Scientist: The target is a GntR family transcriptional regulator from Bacillota, and our nanobody sits against a mostly helical patch on it.

Target sequence: MSLLDHENDNEGQNSLGNKIFRKLQDDILNGKYEPGDVLTETKLSEELGVSRTPIREALKQLELEGLVKTTPGSKRVIVQGITEQDIEDIYTIRMMIEGLAARWAAEKITPEEAKMLKEVVDFEEFYTMKGGNAGNLIKIDSKFHDLVFKASKSRPLIHILSTFHHYVQSARRASFSTPGRAQKVFEEHKAIAQAIIDKDPDLAEKLTTQHVKNARDNLLMQKKLREMKKNKKSKIDSEKQEE

Starting nanobody: EVQLVESGGGLVQPGGSLRLSCAASGRDVSDLFVAWYRQAPGKGRELVAGIFPDGGPVYADSVKGRFTISRDNAKNTLYLQMNSLRPEDTAVYYCAAYQEVDDEPEPPQDYFRFYWGQGTLVTVSS

This is the structural model for those sequences.
Amino acid sequence: MSLLDHENDNEGQNSLGNKIFRKLQDDILNGKYEPGDVLTETKLSEELGVSRTPIREALKQLELEGLVKTTPGSKRVIVQGITEQDIEDIYTIRMMIEGLAARWAAEKITPEEAKMLKEVVDFEEFYTMKGGNAGNLIKIDSKFHDLVFKASKSRPLIHILSTFHHYVQSARRASFSTPGRAQKVFEEHKAIAQAIIDKDPDLAEKLTTQHVKNARDNLLMQKKLREMKKNKKSKIDSEKQEE
Amino acid sequence: EVQLVESGGGLVQPGGSLRLSCAASGRDVSDLFVAWYRQAPGKGRELVAGIFPDGGPVYADSVKGRFTISRDNAKNTLYLQMNSLRPEDTAVYYCAAYQEVDDEPEPPQDYFRFYWGQGTLVTVSS
Repeated sequence: MSLLDHENDNEGQNSLGNKIFRKLQDDILNGKYEPGDVLTETKLSEELGVSRTPIREALKQLELEGLVKTTPGSKRVIVQGITEQDIEDIYTIRMMIEGLAARWAAEKITPEEAKMLKEVVDFEEFYTMKGGNAGNLIKIDSKFHDLVFKASKSRPLIHILSTFHHYVQSARRASFSTPGRAQKVFEEHKAIAQAIIDKDPDLAEKLTTQHVKNARDNLLMQKKLREMKKNKKSKIDSEKQEE
Repeated sequence: EVQLVESGGGLVQPGGSLRLSCAASGRDVSDLFVAWYRQAPGKGRELVAGIFPDGGPVYADSVKGRFTISRDNAKNTLYLQMNSLRPEDTAVYYCAAYQEVDDEPEPPQDYFRFYWGQGTLVTVSS
């Protein structure tokens, strides 16, 4: 078969099935579908306006990734999702290995990849001056990291880190809502990109490890703030009930 | 496919003015993120000014009050009016456009395409 043609008989259905898988995965990871929610082929077919075959394929792939599960003998598909503890664990693992991807990227980046990396950083600078639309900032952030991961030339690192970044996309999007965070992230990306383009593996690894640590610290700070708000509300409610 | 062609560069005395143009083809500039960048000899490329599809302009601090970016949608052209020019403004000026590709949910996430002009030289010297 021609590389440009692929398997034409199934290409439309495979592409549609993959699009549906990615949409449902995003919906689960962003919380549109919550743990315990029930999904059925029929309901999804009606909502998405597509046949049941690509939906069935998408649900199978979600089950293989552990984002949903089925009960034997049942057509019910139950959302599992990614827990808050899973997110924290992923950030810890990222701190240990994401710097290695940047190190190898600095060693192996091609001139064409370096040009693309610089272009993304230039666009991020421009976009950050707008005041931080989180939806588009997450897309720019994803492009930046995808370029770094691919420049590492390591299929295992690319696969693992891309999967992790996708799984924690809600936390990544939420981090841009913190005042000043978008500008700081841009400055960190600029420095990482420059180290990679300059072929400085030690600096690229150091800056990337610190970048992930800063992201984890922001995640933990946001959790602490949510817990403080819940404690204040519970204390106020308790004081009202005692009166 | 977007093509960008800059014009209007040249030699100008300090305190003078120049107007740069960037003619676009392939897509409407009203649908694109468009910007001017510059690169001085021996320095990295820096943002000068930009316009969002549905927003007003943004400017680098170094050019605020002196430069004005605008677009003419009927002519599909981006402009940079440069007033009160200084020797530090000497650079090659590049027009850039960014196209959002909005219907691709799968990795790798190629959400944006980037286009650049060839650049036009501005020299500010007495």

What does the site offer?

Colleague: Numbering sequentially along each chain, with no antibody scheme, the target presents aromatic Phe123, Phe126 and Tyr127, bordered by charged residues such as Glu119, Asp122 and Lys139. All structures and binding effects here are computed predictions, not laboratory measurements.

Scientist: In the binder's CDR3, Asp110 forms a salt bridge with target Lys143, and Phe114 rests on target Glu119, Val120 and Phe123. How would Asp110 to Gln with Phe114 to Lys change engagement?

Colleague: Predicted engagement weakens greatly, and no reliable binding pose emerges. Losing the salt bridge or putting a charge against a nonpolar surface could each be responsible. The starting nanobody remains our working design.

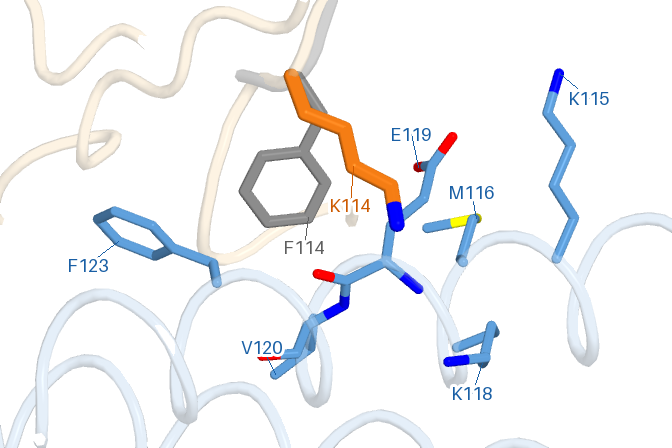
Binder Phe114 to Lys, overlaid on the earlier pose near target Glu119, Val120 and Phe123, with the old side chain gray, the new one orange and target residues blue. The close-ups each come from a single predicted structure, whose polar contacts are dashed; the text counts only contacts that most of the models share.

Scientist: Phe33 in CDR1 lies against target Phe123, Phe126 and Tyr127, while Pro107 in CDR3 makes no lasting contact. Is binding gained or reduced with Phe33 to Val and Pro107 to Gln?

Colleague: Reduced, in the prediction. Val33 reaches the same rings, and Gln107 hydrogen-bonds to target Lys150. The smaller valine may cover those rings less fully, though the swaps can't be separated.

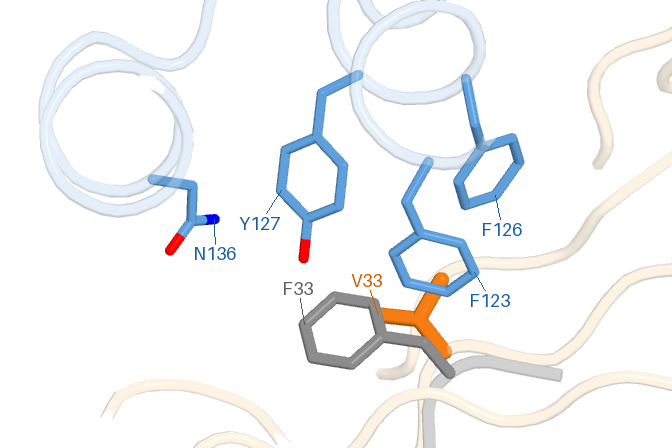
Binder Phe33 to Val beside target Phe123, Phe126 and Tyr127.

Scientist: Ile51 in CDR2 grazes target Phe126, and Pro108 in CDR3 grazes target Asp146. With Ile51 to Trp and Pro108 to Asp, would the complex be more or less stable?

Colleague: Less stable, as modelled. Trp51 stays marginal, Asp108 has no steady partner, and binder Ala35 loses its packing against target Phe126. The bulky tryptophan might disturb its neighbours, or removing proline might loosen the loop.

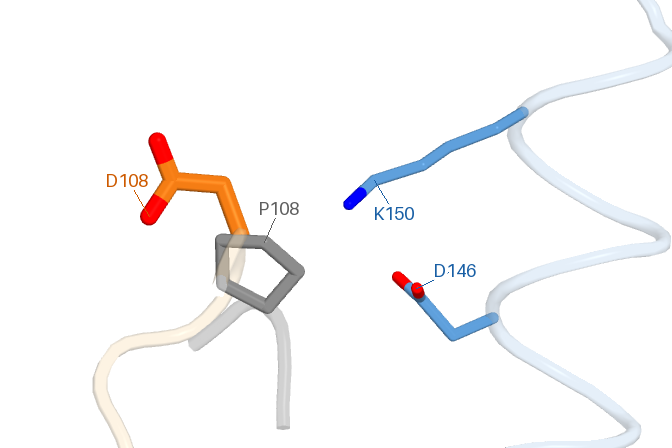
Binder Pro108 to Asp with target Asp146 and Lys150.

Scientist: At those same lightly touching positions, how do Ile51 to Leu and Pro108 to Lys look for binding?

Colleague: Poor; predicted binding deteriorates. Leu51 still only brushes target Phe126, and Lys108 finds nothing to hold. The contacts don't explain the decline.

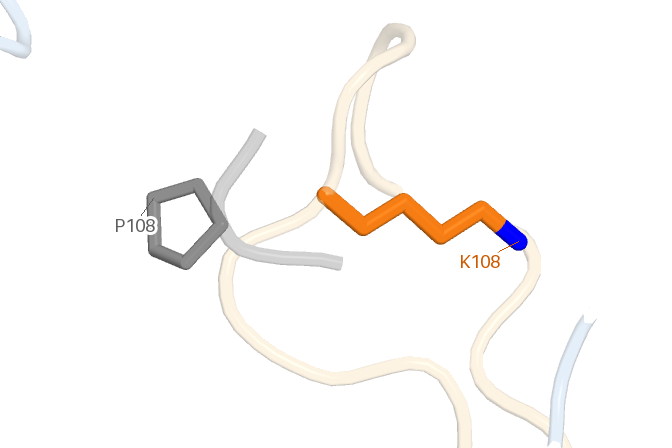
Binder Pro108 to Lys, with the old binder overlaid on the new pose and no target residue near enough to draw.

Scientist: Val34 in CDR1 skims target Phe126, and Pro105 in CDR3 has no consistent contact. How would Val34 to Ile and Pro105 to Glu change engagement?

Colleague: They leave computed engagement about unchanged. Ile34 skims the same ring and Glu105 stays unpartnered, so both probably lie outside the main interface. Neither is carried forward.

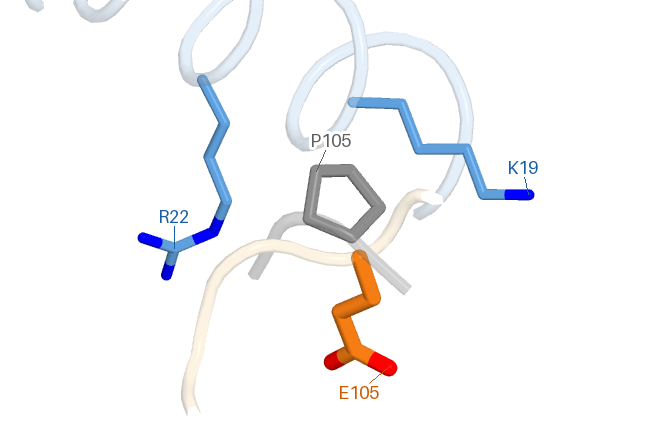
Binder Pro105 to Glu with target Lys19 and Arg22.

Scientist: Tyr98 in CDR3 presses against target Phe123 and Phe126. Is binding gained or reduced with Tyr98 to Asp, plus Val34 to Met at that marginal CDR1 position?

Colleague: It's predicted to be reduced. The nanobody adopts a different pose, with Asp98 forming a salt bridge to target Lys229 and Met34 lacking steady contact. A carboxylate probably suits the aromatic patch poorly, and a new salt bridge needn't mean a better interface.

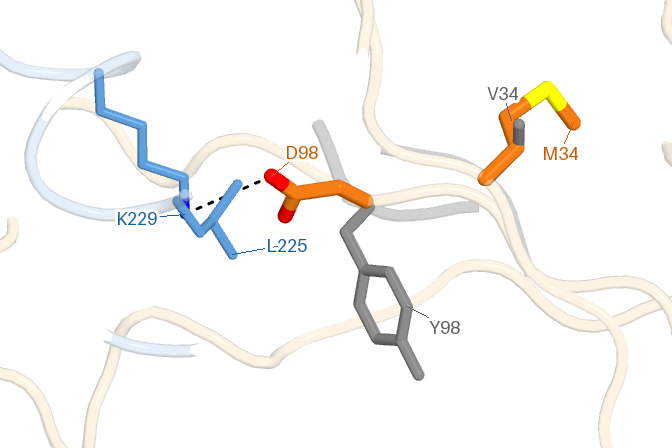
Binder Tyr98 to Asp and Val34 to Met with target Leu225 and Lys229, the old binder overlaid on the new pose.

Scientist: Binder Pro107 has no regular partner, while Phe114 covers target Glu119, Val120 and Phe123. If Pro107 to Tyr and Phe114 to Gln went in, would the complex be more or less stable?

Colleague: Far less stable in the prediction, with no dependable pose. Polar glutamine probably can't replace the ring's packing, although the proline swap may contribute.

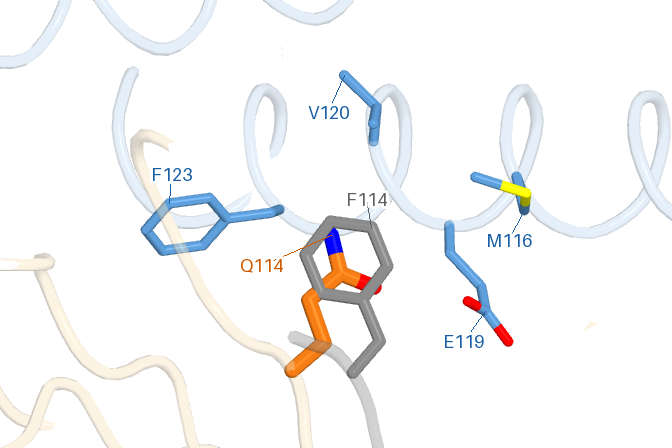
Binder Phe114 to Gln beside target Glu119, Val120 and Phe123.

Scientist: Gly50 in CDR2 just reaches target Phe126, and Glu106 in CDR3 leans on target Arg22. How do Gly50 to Gln and Glu106 to Arg look?

Colleague: Very poor; modelled binding deteriorates sharply, and the placement becomes uncertain. Glutamine may crowd a spot where glycine leaves room, while arginine could repel target Arg22.

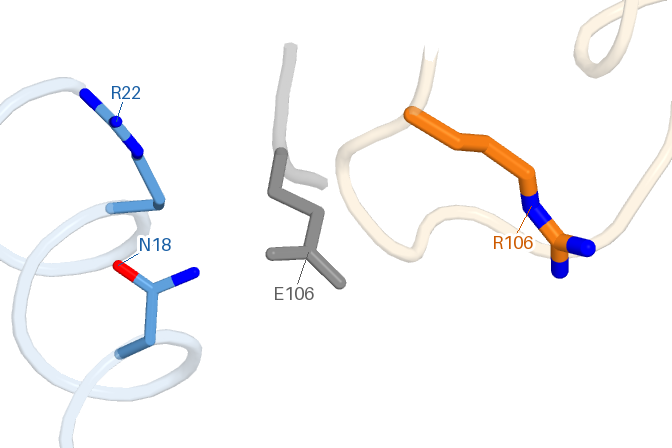
Binder Glu106 to Arg, overlaid on the earlier pose near target Asn18 and Arg22.

Scientist: Ala35 in CDR1 sits against target Phe126, and binder Pro108 brushes target Asp146. How would Ala35 to Tyr and Pro108 to Lys change engagement?

Colleague: They're expected to weaken it greatly, and no trustworthy pose remains. The earlier mutant carrying Lys108 suffered less, so I suspect tyrosine is too large for alanine's space.

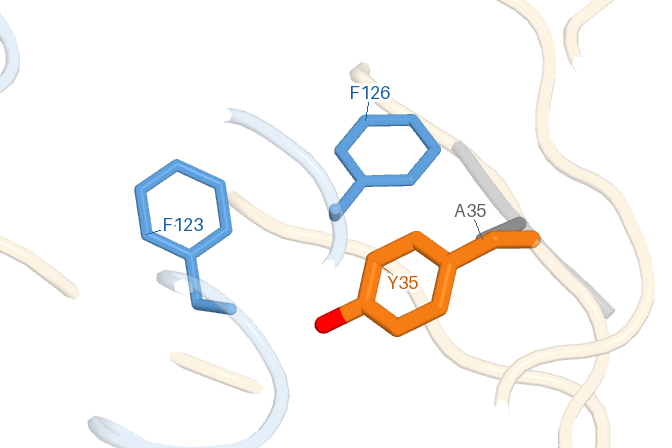
Binder Ala35 to Tyr beside target Phe123 and Phe126.

Scientist: Phe52 in CDR2 contacts target Phe126, Tyr127 and Lys130. Gln109 in CDR3 lightly touches target Ser142, Lys143 and Asp146. Is binding gained or reduced with Phe52 to Lys and Gln109 to Leu?

Colleague: Gained, by prediction, and this mutant becomes the working design. Lys52 still lies along target Phe126 and Tyr127, and hydrogen-bonds to the backbone of Tyr127, Met129 and Gly131. Leu109 settles against target Ser142 and Asp146. Target Lys130 loses its salt bridge with binder Asp54 but gains a hydrogen bond with binder Pro57's backbone. Lysine plausibly fits because its carbon chain packs while its amino group reaches carbonyls at the helix end, though either swap could supply the gain.

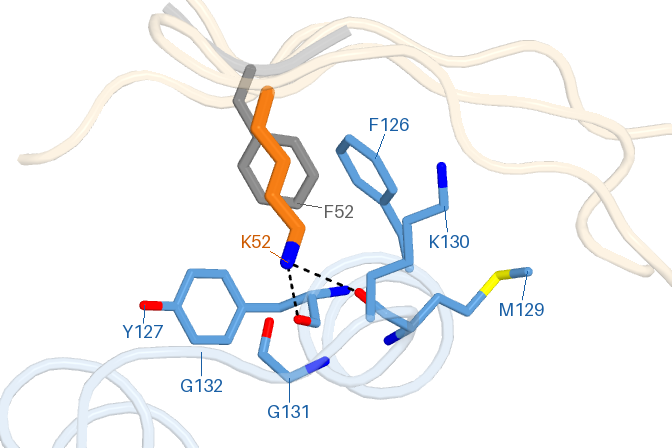
Binder Phe52 to Lys with target Phe126, Tyr127, Met129, Lys130 and Gly131.

Scientist: Glu100 in CDR3 pairs with target Lys139, and binder Phe114 still covers target Glu119, Val120 and Phe123. Would Glu100 to Ser and Phe114 to Asn make the complex more or less stable?

Colleague: Much less stable, as computed. The pose shifts, Ser100 has no steady contact, and Asn114 keeps only target Glu119. Binder Tyr37 loses packing on target Asp122, while binder Asp110 and Tyr111 lose their hold on target Lys143 and Lys139, respectively. New contacts from binder Val101 and Asp102 around target Asn136 and Lys139 apparently can't replace the ring and salt bridges.

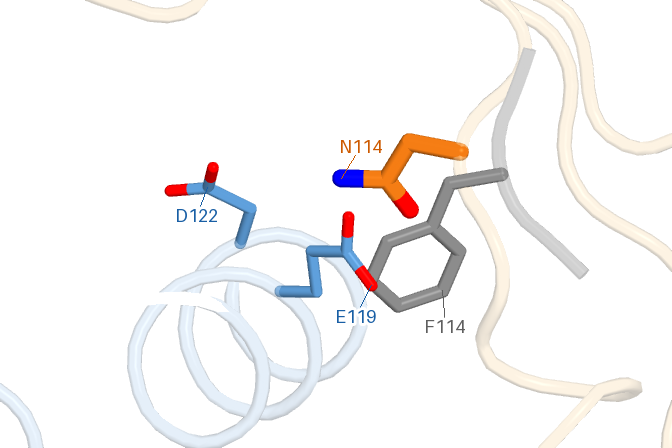
Binder Phe114 to Asn near target Glu119 and Asp122, the old binder overlaid on the new pose.

Scientist: In the working design, Glu106 makes a salt bridge with target Arg22, and Pro108's backbone hydrogen-bonds to target Lys143. How do Glu106 to Arg and Pro108 to Glu look?

Colleague: Unremarkable, with predicted binding about unchanged, so neither is kept. Arg106 rests against target Arg22 despite their like charges, Glu108 grazes target His166, and binder Phe112 loses contact with target Asn136. That salt bridge seems dispensable, which makes Gly50 to Gln the likelier cause of the earlier drop with Arg106.

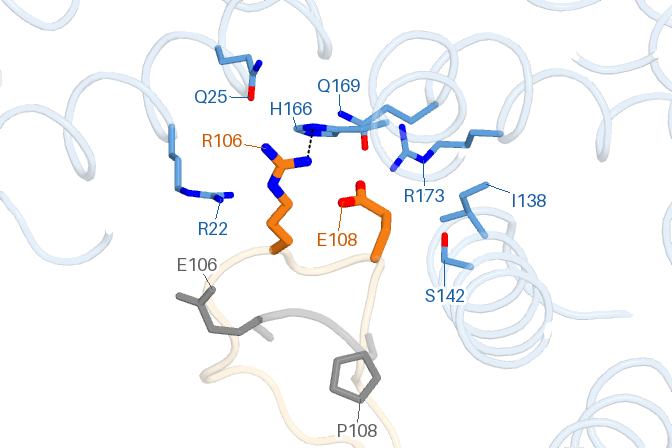
Binder Glu106 to Arg and Pro108 to Glu near target Arg22 and His166, the old binder overlaid on the new pose.

Scientist: Binder Phe33 and Tyr98 both touch target Phe123 and Phe126, with Phe33 also reaching target Tyr127. How would Phe33 to Tyr and Tyr98 to Val change engagement?

Colleague: They strengthen modelled engagement, and both join the working design. Tyr33 keeps the aromatic contacts and adds a hydrogen bond to target Asn136, which binder Phe112 no longer packs against. Val98 rests on target Phe123 alone. The added hydroxyl may help, and valine preserves a nonpolar surface where aspartate didn't, but their separate contributions are unknown.

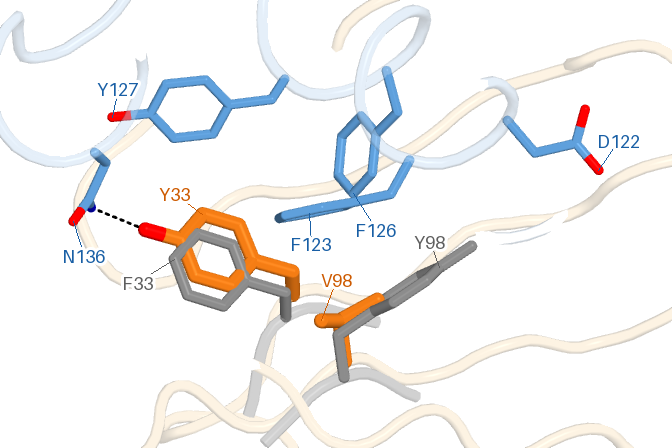
Binder Phe33 to Tyr and Tyr98 to Val with target Phe123, Phe126, Tyr127 and Asn136.

Scientist: Binder Tyr33 now spans those rings and target Asn136, while binder Ile51 skims target Phe126. Is binding gained or reduced with Tyr33 to Asp and Ile51 to Leu?

Colleague: Reduced, the prediction says. Leu51 remains marginal. Asp33 touches target Phe126 and hydrogen-bonds to Tyr127, but loses Phe123 and Asn136. Binder Tyr37, Ala96 and Trp116 pick up target Phe123, yet binder Ala35 leaves target Phe126, and binder Arg45 and Lys52 lose hydrogen bonds to target Lys118 and Tyr127, respectively. Aspartate is probably too short and polar to replace the ring.

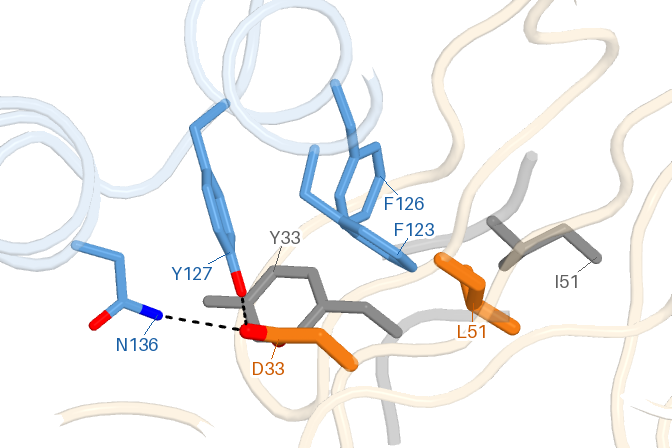
Binder Tyr33 to Asp and Ile51 to Leu with target Phe123, Phe126, Tyr127 and Asn136.

Scientist: Take binder Tyr33 on that aromatic patch, and Phe114 on target Glu119, Val120 and Phe123. Would Tyr33 to Ile and Phe114 to Leu leave the complex more or less stable?

Colleague: Far less stable, as predicted, with no convincing pose. Both replacements are hydrophobic, which suggests that ring shape or size matters at one or both positions.

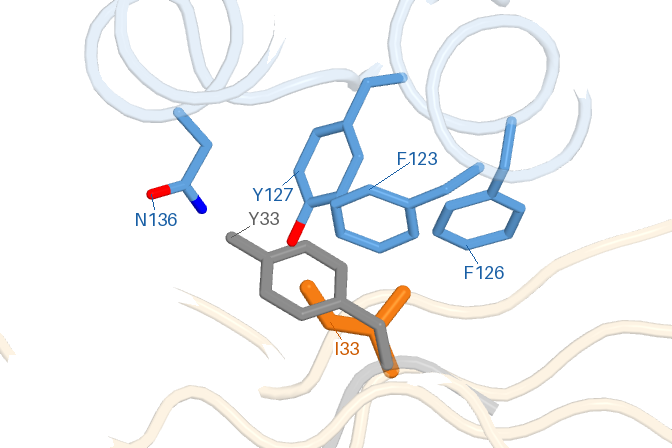
Binder Tyr33 to Ile beside target Phe123, Phe126, Tyr127 and Asn136.

Scientist: Phe112 in CDR3 nestles against target Phe123, Lys139 and Ile140, sharing Phe123 with binder Tyr33. How do Tyr33 to Thr and Phe112 to Ala look?

Colleague: Very poor; computed binding falls steeply, and the nanobody can't be placed reliably. Shrinking both rings probably strips away much of the packing around target Phe123.

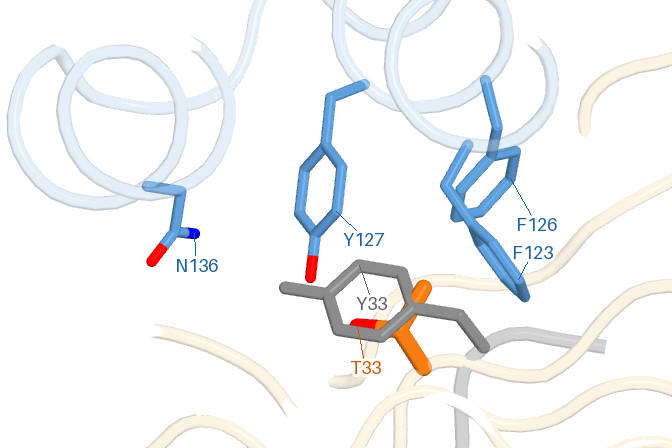
Binder Tyr33 to Thr beside target Phe123, Phe126, Tyr127 and Asn136.

Scientist: In CDR2, Ile51 brushes target Phe126 and Tyr59 brushes target Met129. How would Ile51 to His and Tyr59 to Val change engagement?

Colleague: Predicted engagement is about unchanged, so the working design stays. Both replacements keep the same faint contacts, suggesting these side chains contribute little directly.

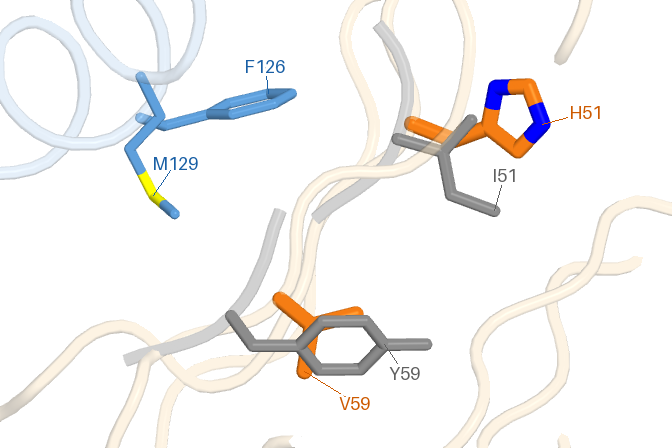
Binder Ile51 to His and Tyr59 to Val with target Phe126 and Met129.

Scientist: Which design comes out best overall?

Colleague: The one carrying Phe33 to Tyr, Phe52 to Lys, Tyr98 to Val and Gln109 to Leu. It's predicted to bind far better than the start, with a confidently modelled interface.

Its sequence is: EVQLVESGGGLVQPGGSLRLSCAASGRDVSDLYVAWYRQAPGKGRELVAGIKPDGGPVYADSVKGRFTISRDNAKNTLYLQMNSLRPEDTAVYYCAAVQEVDDEPEPPLDYFRFYWGQGTLVTVSS

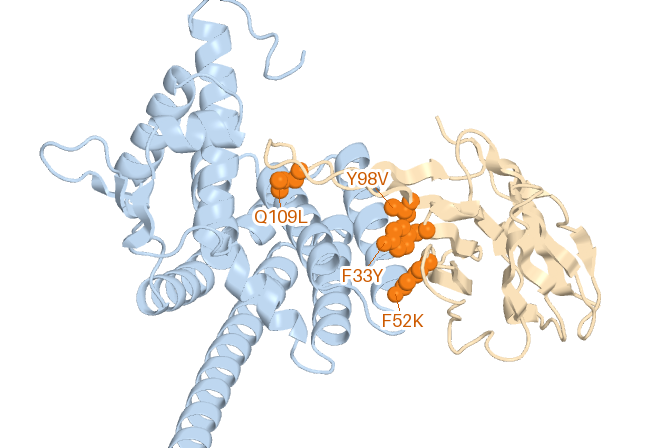
The whole final complex, with the target pale blue, the binder pale orange and side chains that differ from the start as orange spheres.

Scientist: So what does this target want from a binder?

Colleague: The predictions favor aromatic cover for target Phe123, Phe126 and Tyr127, supplied by binder Tyr33, Phe112 and Phe114, with nonpolar Val98 alongside. They favor small residues at binder positions 35 and 50, a lysine at 52 that reaches the target's backbone, and leucine at 109. Around that core, binder Glu100 pairs with target Lys139, and the unvaried framework residues Tyr37, Arg45, Leu47 and Trp116 line the target helix.

Because the swaps come in pairs, these preferences are inferences. They argue against trading the binder's rings at 33, 112 or 114 for nonaromatic side chains, adding bulk at 35 or 50, or placing an acid at 98.